Client: The target is CowN, a bacterial protein that sustains nitrogen fixation. Where does my nanobody sit on it?

Consultant: Against a helical surface and an adjoining loop. All structures and binding outcomes here are model predictions, not measurements.

Client: The target sequence is MTRPNLHPDAANARYISFKDLDCDGNARLVMNLIEEFTADPAQKSPFWDYFLGKRNPKSGPKPDDLFLIHANINQIRELFEECGDDEAQDLLTWVEEACC

The starting nanobody is QVQLQESGGGLVQAGGSLRLSCAASGSISSLDAVDWDRQAPGKQRELVATIFSDGSTNYADSVKGRFTISRDNAKNTVYLQMNSLKPEDTAVYYCNAFIETTTGEEDMYWGQGTQVTVSS

Co-folded model of the target and the binder:
């Protein structure tokens, strides 16, 4: 397998190995991917600004990553599908099925 | 500069109704999103409802058909109409607002919470 869709430096530095992590670890990987994809100005939206702001609130309780993923699963799925990242979509499906 | 004020909580009999309000005041350019979370003692926090500046809404399955979120942009206020209340709706309800200020800063704000108690 030498498919060029694995960008050597970026993909290897952020290779997704969700089978070696638990639910909290894989939720953190989903969050890292969300932050990566939404850093692209083409993905800017009021929803993603709101989502990331809620993850790090200035006051009140900080929601855990699994809560945020479950509450917004459809928006996250649409983001990952729009970006065309099959491994990110597989990770999200695993979190949805194994951690809910 | 920006303040959130929740109101409308209280004690109500099962089957009753309450309307919660979340009023934002200060140097506000827009309320980009507002949600209501709830948390009962010893339980995980639950997202109840969200309304965005375009008027779109989301609801938790546990409240669909019973709760309605709405906004009044002239008053910078968001409402949660809670009908057909059940004892399991008992919780502290928190308003959260993603607000753009008149200086262009965007931040997330939390209210202090308002207690809703539904007796059987």
């Amino acid at each position: 397998m030498t498919r060029p869709n694995l960008h050597p430096d970026a993909a290897n530095a952020r290779y997704i190995s969700f089978k070696d992590l638990d639910c909290d670890g894989n939720a953190r990987l989903v969050m890292n991917l969300i932050e990566e994809f939404t850093a692209d100005p083409a993905q800017k939206s009021p929803f993603w600004d709101y989502f990331l702001g809620k993850r790090n609130p200035k006051s009140g309780p900080k929601p855990d990553d699994l809560f945020l993923i479950h509450a917004n699963i459809n928006q996250i799925r649409e983001l990952f599908e729009e970006c065309g990242d099959d491994e990110a979509q597989d990770l999200l499906t695993w979190v949805e099925e194994a951690c809910c | 500069q920006v303040q959130l004020q929740e109101s409308g909580g209280g004690l109500v009999q099962a089957g009753g109704s309450l309307r919660l309000s979340c009023a934002a005041s200060g140097s506000i350019s827009s309320l980009d999103a507002v949600d209501w979370d709830r948390q009962a003692p010893g339980k995980q926090r639950e997202l109840v409802a969200t309304i965005f500046s375009d008027g779109s809404t989301n609801y938790a399955d546990s409240v669909k058909g019973r709760f309605t979120i709405s906004r009044d942009n002239a008053k910078n206020t968001v409402y949660l109409q809670m009908n057909s209340l059940k004892p399991e709706d008992t919780a502290v309800y928190y308003c959260n607002a993603f607000i753009e200020t008149t200086t262009g800063e965007e931040d997330m704000y939390w209210g202090q919470g308002t207690q809703v108690t539904v007796s059987s």

Numbering is sequential along each chain. Each candidate alters the incumbent, the best design so far. Does p.Asn58Lys leave binding unchanged?

Consultant: Yes, predicted binding is about the same. In CDR2, Asn58 only grazes target Gln75, whereas lysine hydrogen-bonds to Gln75, Asn72 and the Ala71 backbone. Losses elsewhere, including binder Asp37's salt bridge to target Lys54, may cancel that gain. Asparagine stays.

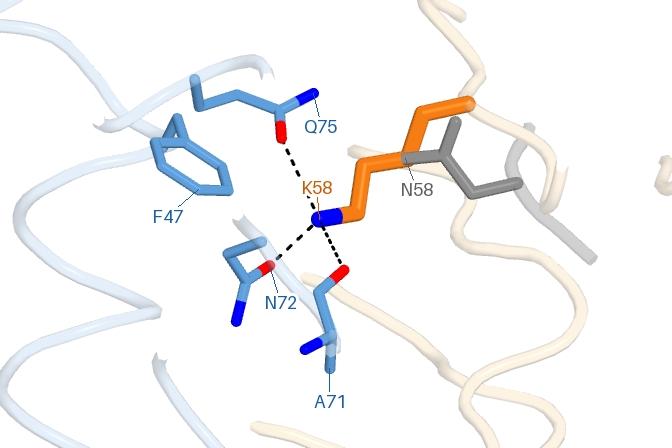
Close-up of p.Asn58Lys with the old side chain gray, the new one orange, and target Phe47, Ala71, Asn72 and Gln75 blue. The close-ups each come from a single predicted structure, whose polar contacts are dashed; the text follows the consensus of the predictions, so the two can differ.

Client: Determine whether binding rises after p.Asp35Ile.

Consultant: No, predicted binding falls sharply. Asp35 in CDR1 packs against and hydrogen-bonds to target Tyr50, and forms a salt bridge with Lys54. Isoleucine can make neither polar interaction, which may be why no reliable pose emerges.

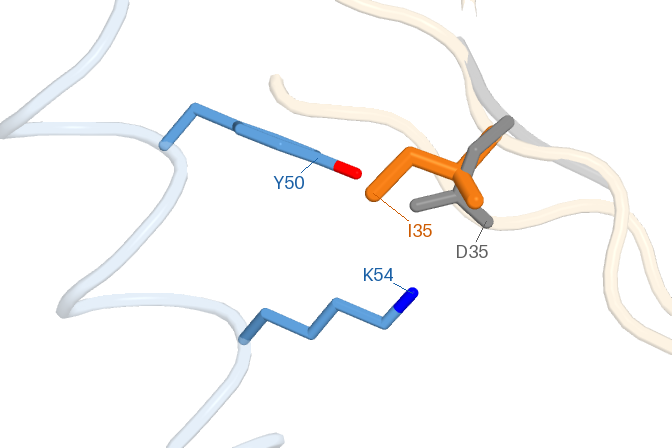
The p.Asp35Ile variant laid onto the earlier pose, with target Tyr50 and Lys54.

Client: What verdict would you give p.Met108Tyr?

Consultant: Unfavourable; predicted binding goes down. Met108 in CDR3 lies against target Tyr50, Gly53 and Lys54. With tyrosine the docking becomes uncertain, perhaps because a rigid ring fits less readily than a flexible chain.

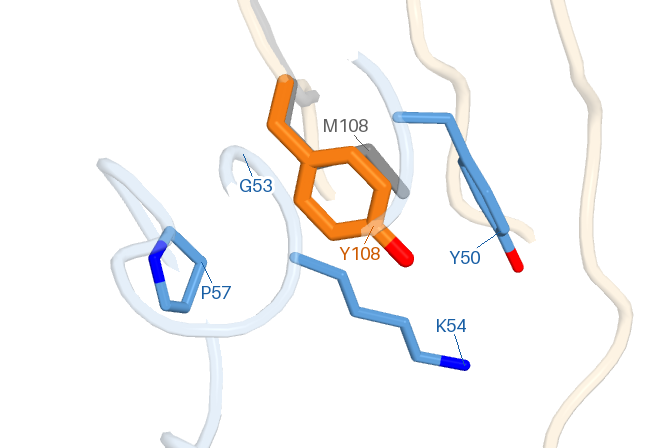
The p.Met108Tyr variant laid onto the earlier pose, with target Tyr50, Gly53 and Lys54.

Client: Is p.Thr103Ser a gain or a loss?

Consultant: Seemingly a gain in predicted binding, making it the incumbent. Neither residue at this CDR3 position touches the target consistently, and binder Trp110 loses packing against target Pro57 and Ser59. The contacts don't explain the improvement.

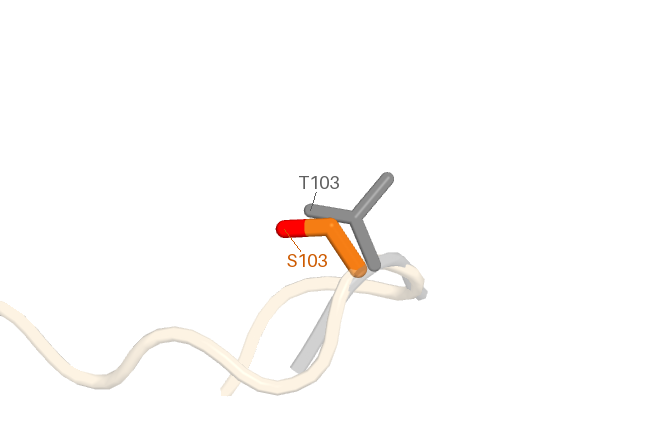
Close-up of p.Thr103Ser, the old binder laid onto the new pose, with no target residue near enough to draw.

Client: Which direction does affinity move with p.Asp107Leu and p.Met108His together?

Consultant: Steeply downward in the prediction. Asp107 in CDR3 hydrogen-bonds to the target's loop at Lys58 and Ser59, and Met108 packs against Tyr50 and Lys54. Leucine's side chain cannot hydrogen-bond, and histidine is stiffer and more polar than methionine. The pair yields no dependable pose, and either could be responsible.

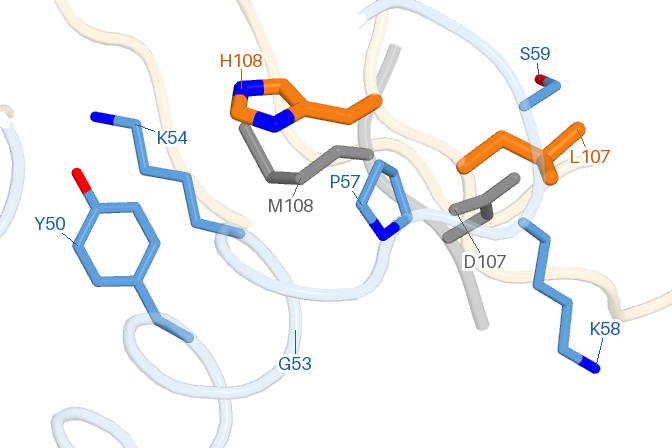
Close-up of p.Asp107Leu and p.Met108His with target Tyr50, Lys54, Lys58 and Ser59.

Client: Does p.Asp107Glu with p.Met108Tyr leave binding unchanged?

Consultant: No, predicted binding drops heavily, with no convincing pose. Glutamate keeps the charge but lengthens the side chain that meets target Lys58 and Ser59. Tyrosine, beside target Tyr50 and Lys54, has already fared poorly alone, but this pair can't separate their effects.

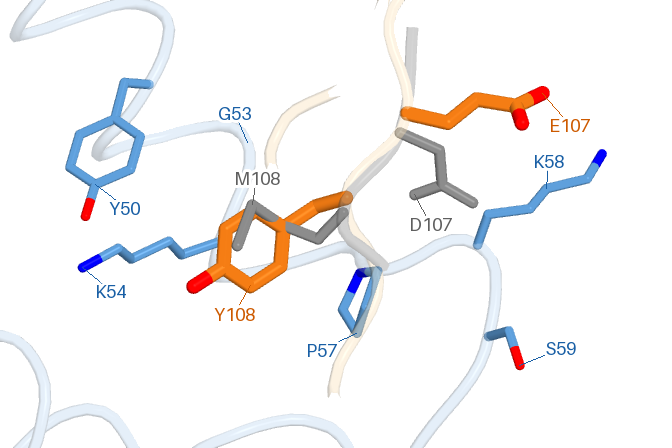
Close-up of p.Asp107Glu and p.Met108Tyr with target Tyr50, Lys54, Lys58 and Ser59.

Client: Determine whether binding rises after p.Asn58Ser.

Consultant: No, it is predicted to fall. Binder Asn58 brushes target Phe47 and Gln75, while the shorter serine makes no lasting contact. Since lysine is tolerated, some reach may help here, though such faint contacts are thin evidence.

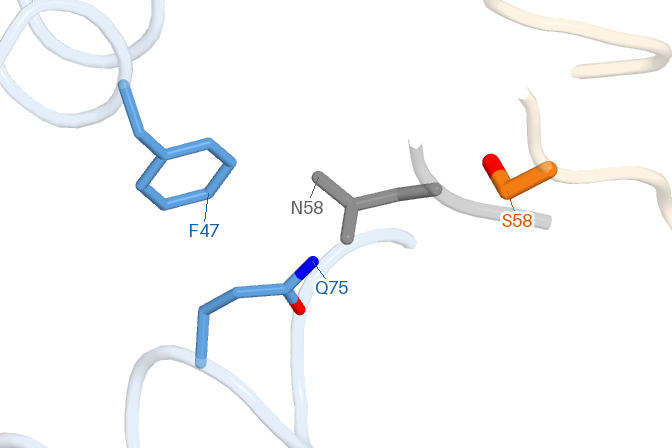
Close-up of p.Asn58Ser with target Phe47 and Gln75.

Client: What is your verdict on p.Asn96His?

Consultant: Strongly unfavourable for predicted binding. Asn96, at the base of CDR3, only skims target Lys54, yet histidine leaves the complex without a trustworthy pose. Its ring may crowd that lysine, but the original contact explains little.

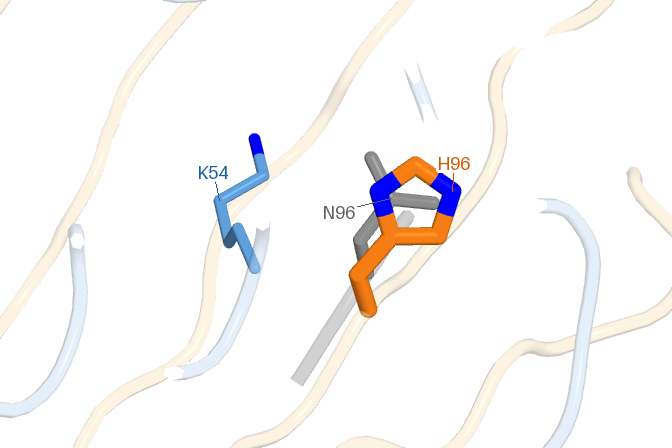
Close-up of p.Asn96His with target Lys54.

Client: Is p.Asp107Glu by itself a gain or a loss?

Consultant: Seemingly a large loss in predicted binding. Aspartate's hydrogen bonds to target Ser59 and the Lys58 backbone give way to uncertain docking, even with binder Met108 intact. Charge alone appears insufficient; an extra methylene probably misplaces the carboxylate.

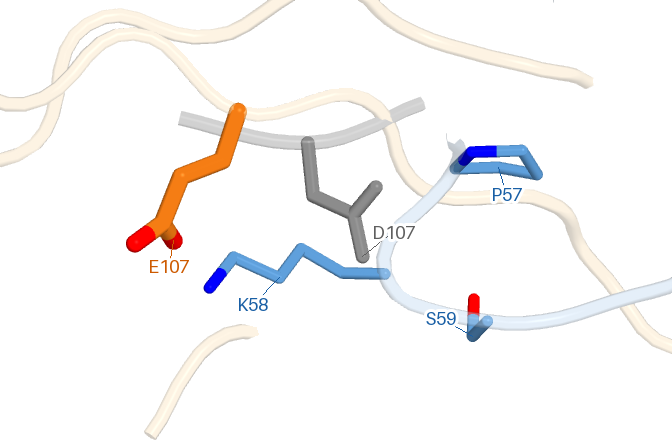
Close-up of p.Asp107Glu with target Pro57, Lys58 and Ser59.

Client: Which way does affinity move with p.Thr50Trp?

Consultant: Upward, by prediction, so this becomes the incumbent. Binder Thr50 in CDR2 packs against target Tyr50, whereas tryptophan packs against target Phe47. Its broad ring plausibly covers more of this aromatic patch.

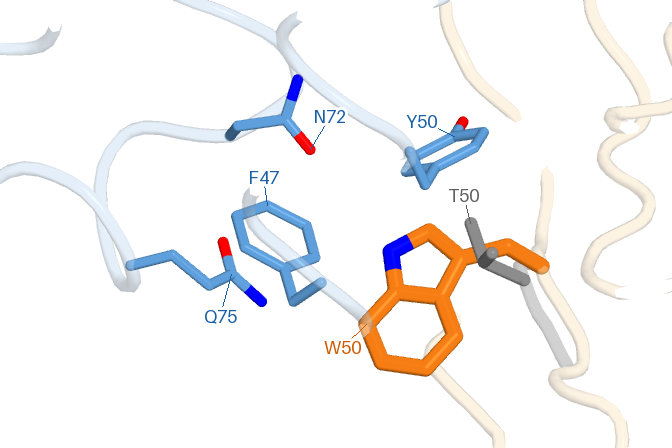
Close-up of p.Thr50Trp with target Phe47, Tyr50, Asn72 and Gln75.

Client: Does p.Phe98His with p.Asp107His leave binding unchanged?

Consultant: No, predicted binding goes down. Phe98 in CDR3 rests on target Asp49 and Tyr50, which His98 hardly reaches. His107 still packs against target Lys58 but loses aspartate's hydrogen bonds to the loop. New contacts from binder Gln44 and Met108 apparently don't compensate, and neither replacement can be singled out.

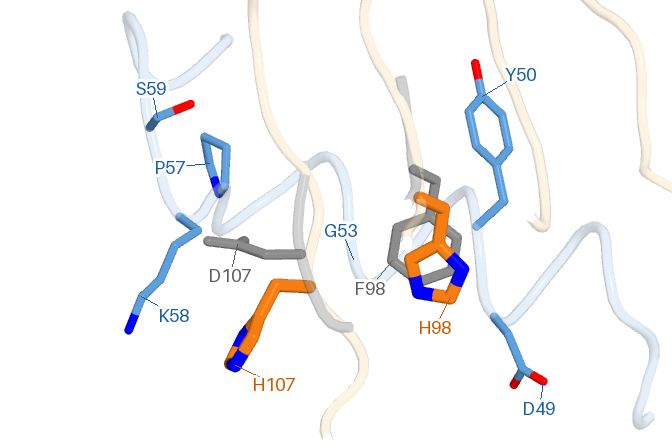
Close-up of p.Phe98His and p.Asp107His with target Asp49, Tyr50, Lys58 and Ser59.

Client: Determine whether binding rises after p.Asp35Lys.

Consultant: No, predicted binding falls a long way, and no stable pose is found. Aspartate pairs with target Lys54 and hydrogen-bonds to Tyr50. Lysine would put a positive charge beside a positive charge, although the isoleucine result suggests that losing the acid is damaging enough.

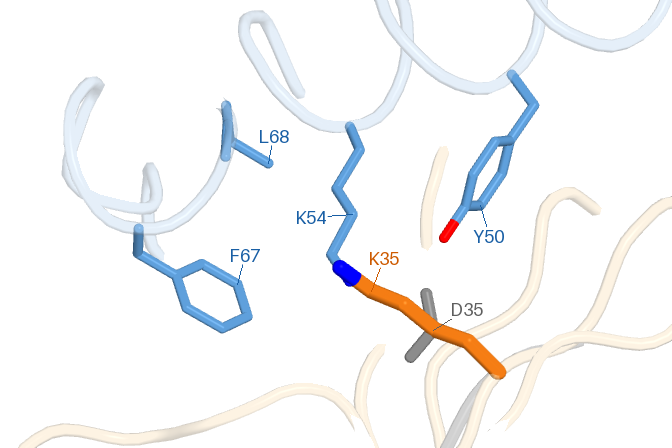
The p.Asp35Lys variant laid onto the earlier pose, with target Tyr50, Lys54 and Phe67.

Client: What verdict would you give p.Ala33Phe?

Consultant: Very unfavourable; predicted binding drops sharply. Ala33 in CDR1 sets its methyl group against target Tyr50. Phenylalanine gives no credible pose, suggesting there is too little room for a ring.

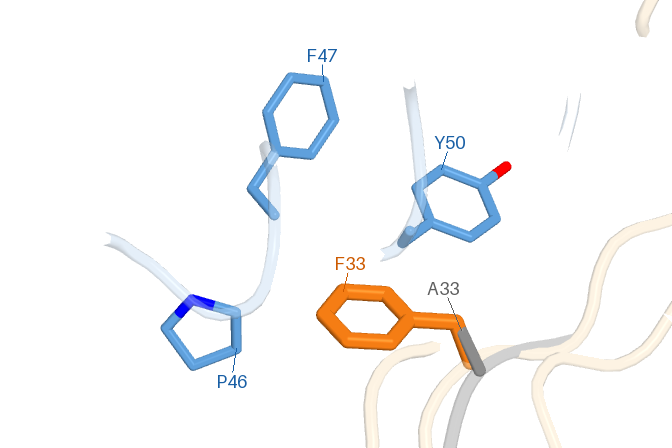
Close-up of p.Ala33Phe with target Pro46, Phe47 and Tyr50.

Client: Is p.Asp35Tyr a gain or a loss?

Consultant: Seemingly a major loss in predicted binding, with the docking unresolved. Tyrosine could hydrogen-bond to target Tyr50, but cannot replace the salt bridge to Lys54. Isoleucine, lysine and tyrosine are all larger than aspartate and lack its charge, so either property could matter.

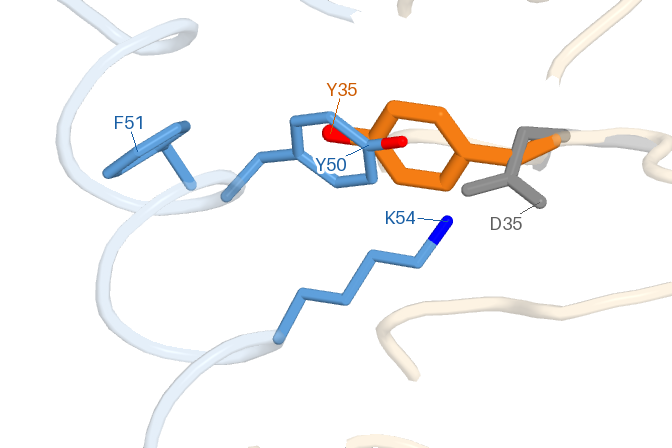
The p.Asp35Tyr variant laid onto the earlier pose, with target Tyr50, Phe51 and Lys54.

Client: Which direction does affinity move with p.Phe52Ile and p.Glu106Gln together?

Consultant: Strongly upward in the prediction, giving a new incumbent. Ile52 in CDR2 keeps phenylalanine's packing against target Pro46, Phe47 and Tyr50. Gln106 in CDR3, like glutamate, just grazes target Lys58. The visible difference is at binder Trp50, which adds packing against target Tyr50 and Gln75 and a hydrogen bond to Asn72. The smaller isoleucine may let it settle in, but removing the charge could also help, so the credit belongs to the pair.

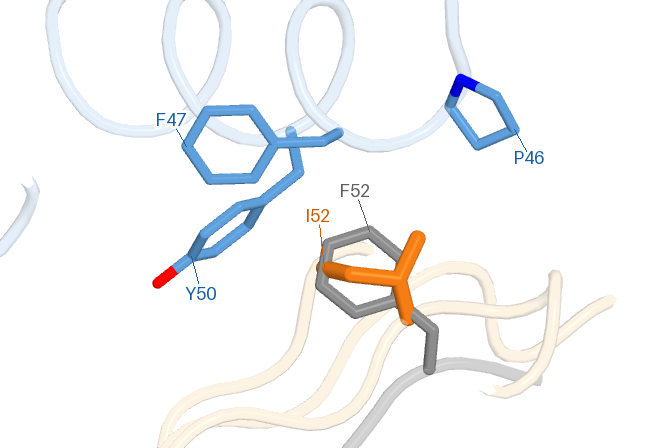
Close-up of p.Phe52Ile with target Pro46, Phe47 and Tyr50.

Client: Does p.Phe98Gln leave binding unchanged?

Consultant: No, predicted binding goes down steeply. Phenylalanine packs against target Asp49, Tyr50 and Gly53, while glutamine makes only glancing contact. Binder Met108 also loses target Tyr50, and binder Trp110 loses target Lys54 and Pro57, so the ring may support its neighbours too.

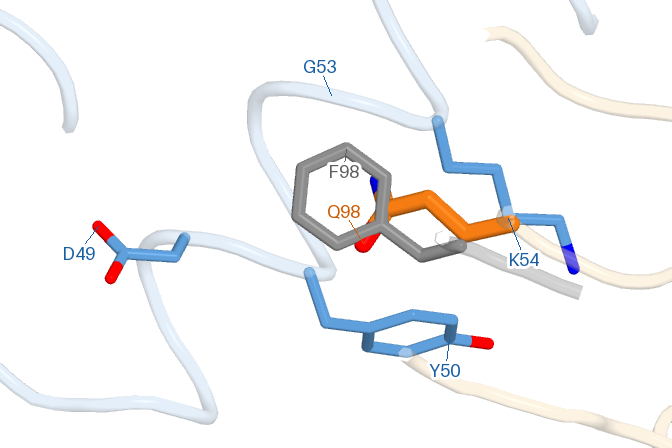
Close-up of p.Phe98Gln with target Asp49, Tyr50, Gly53 and Lys54.

Client: Determine whether binding rises after p.Phe98Tyr.

Consultant: No, predicted binding stays roughly flat, and the incumbent keeps phenylalanine. Tyrosine preserves the packing against target Asp49, Tyr50 and Gly53, with no evident benefit from its hydroxyl. Set beside glutamine and histidine, this suggests that a six-membered aromatic ring suits the position.

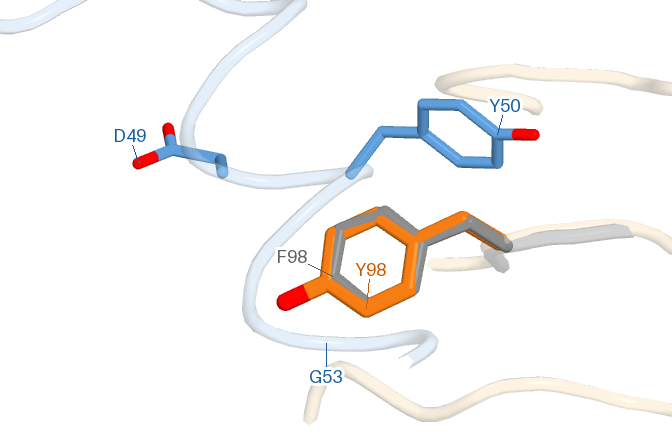
Close-up of p.Phe98Tyr with target Asp49, Tyr50 and Gly53.

Client: Which design is best overall?

Consultant: The one carrying p.Thr103Ser, p.Thr50Trp, p.Phe52Ile and p.Glu106Gln. It is predicted to bind far better than the starting nanobody, with a confidently modelled interface.

Its sequence is QVQLQESGGGLVQAGGSLRLSCAASGSISSLDAVDWDRQAPGKQRELVAWIISDGSTNYADSVKGRFTISRDNAKNTVYLQMNSLKPEDTAVYYCNAFIETTSGEQDMYWGQGTQVTVSS

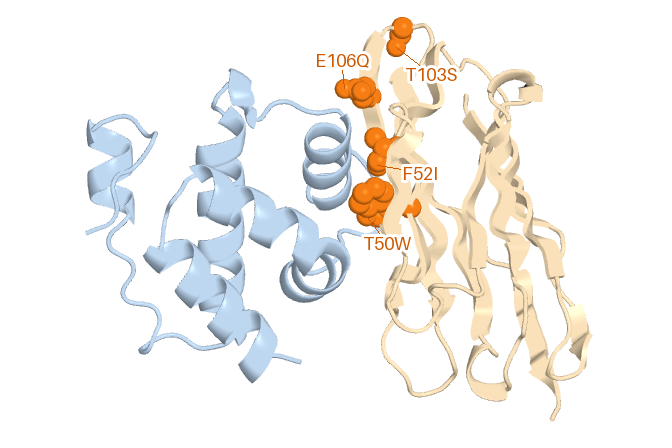
The whole final complex, target pale blue and binder pale orange, with side chains that differ from the start as orange spheres.

Client: So what does CowN want from a binder?

Consultant: The predictions favour a close fit around target Tyr50 and Lys54. On the binder, that means a small Ala33, a short acidic Asp35 engaging both residues, Asp37 also pairing with Lys54, a flexible Met108, and phenylalanine or tyrosine at 98. Toward target Phe47, Asn72 and Gln75, they favour a large Trp50, flanked by Ile52, which arrives together with neutral Gln106. The target's loop from Pro57 to Pro63 is met by binder Trp110 and a short, hydrogen-bonding Asp107. Serine is preferred at binder position 103, for unclear reasons.

The predictions argue against rings at binder positions 33, 96 and 108, losing the acid at 35, lengthening it at 107, glutamine at 98 and serine at 58. Extra hydrogen bonds at the edge need not help if central contacts are lost.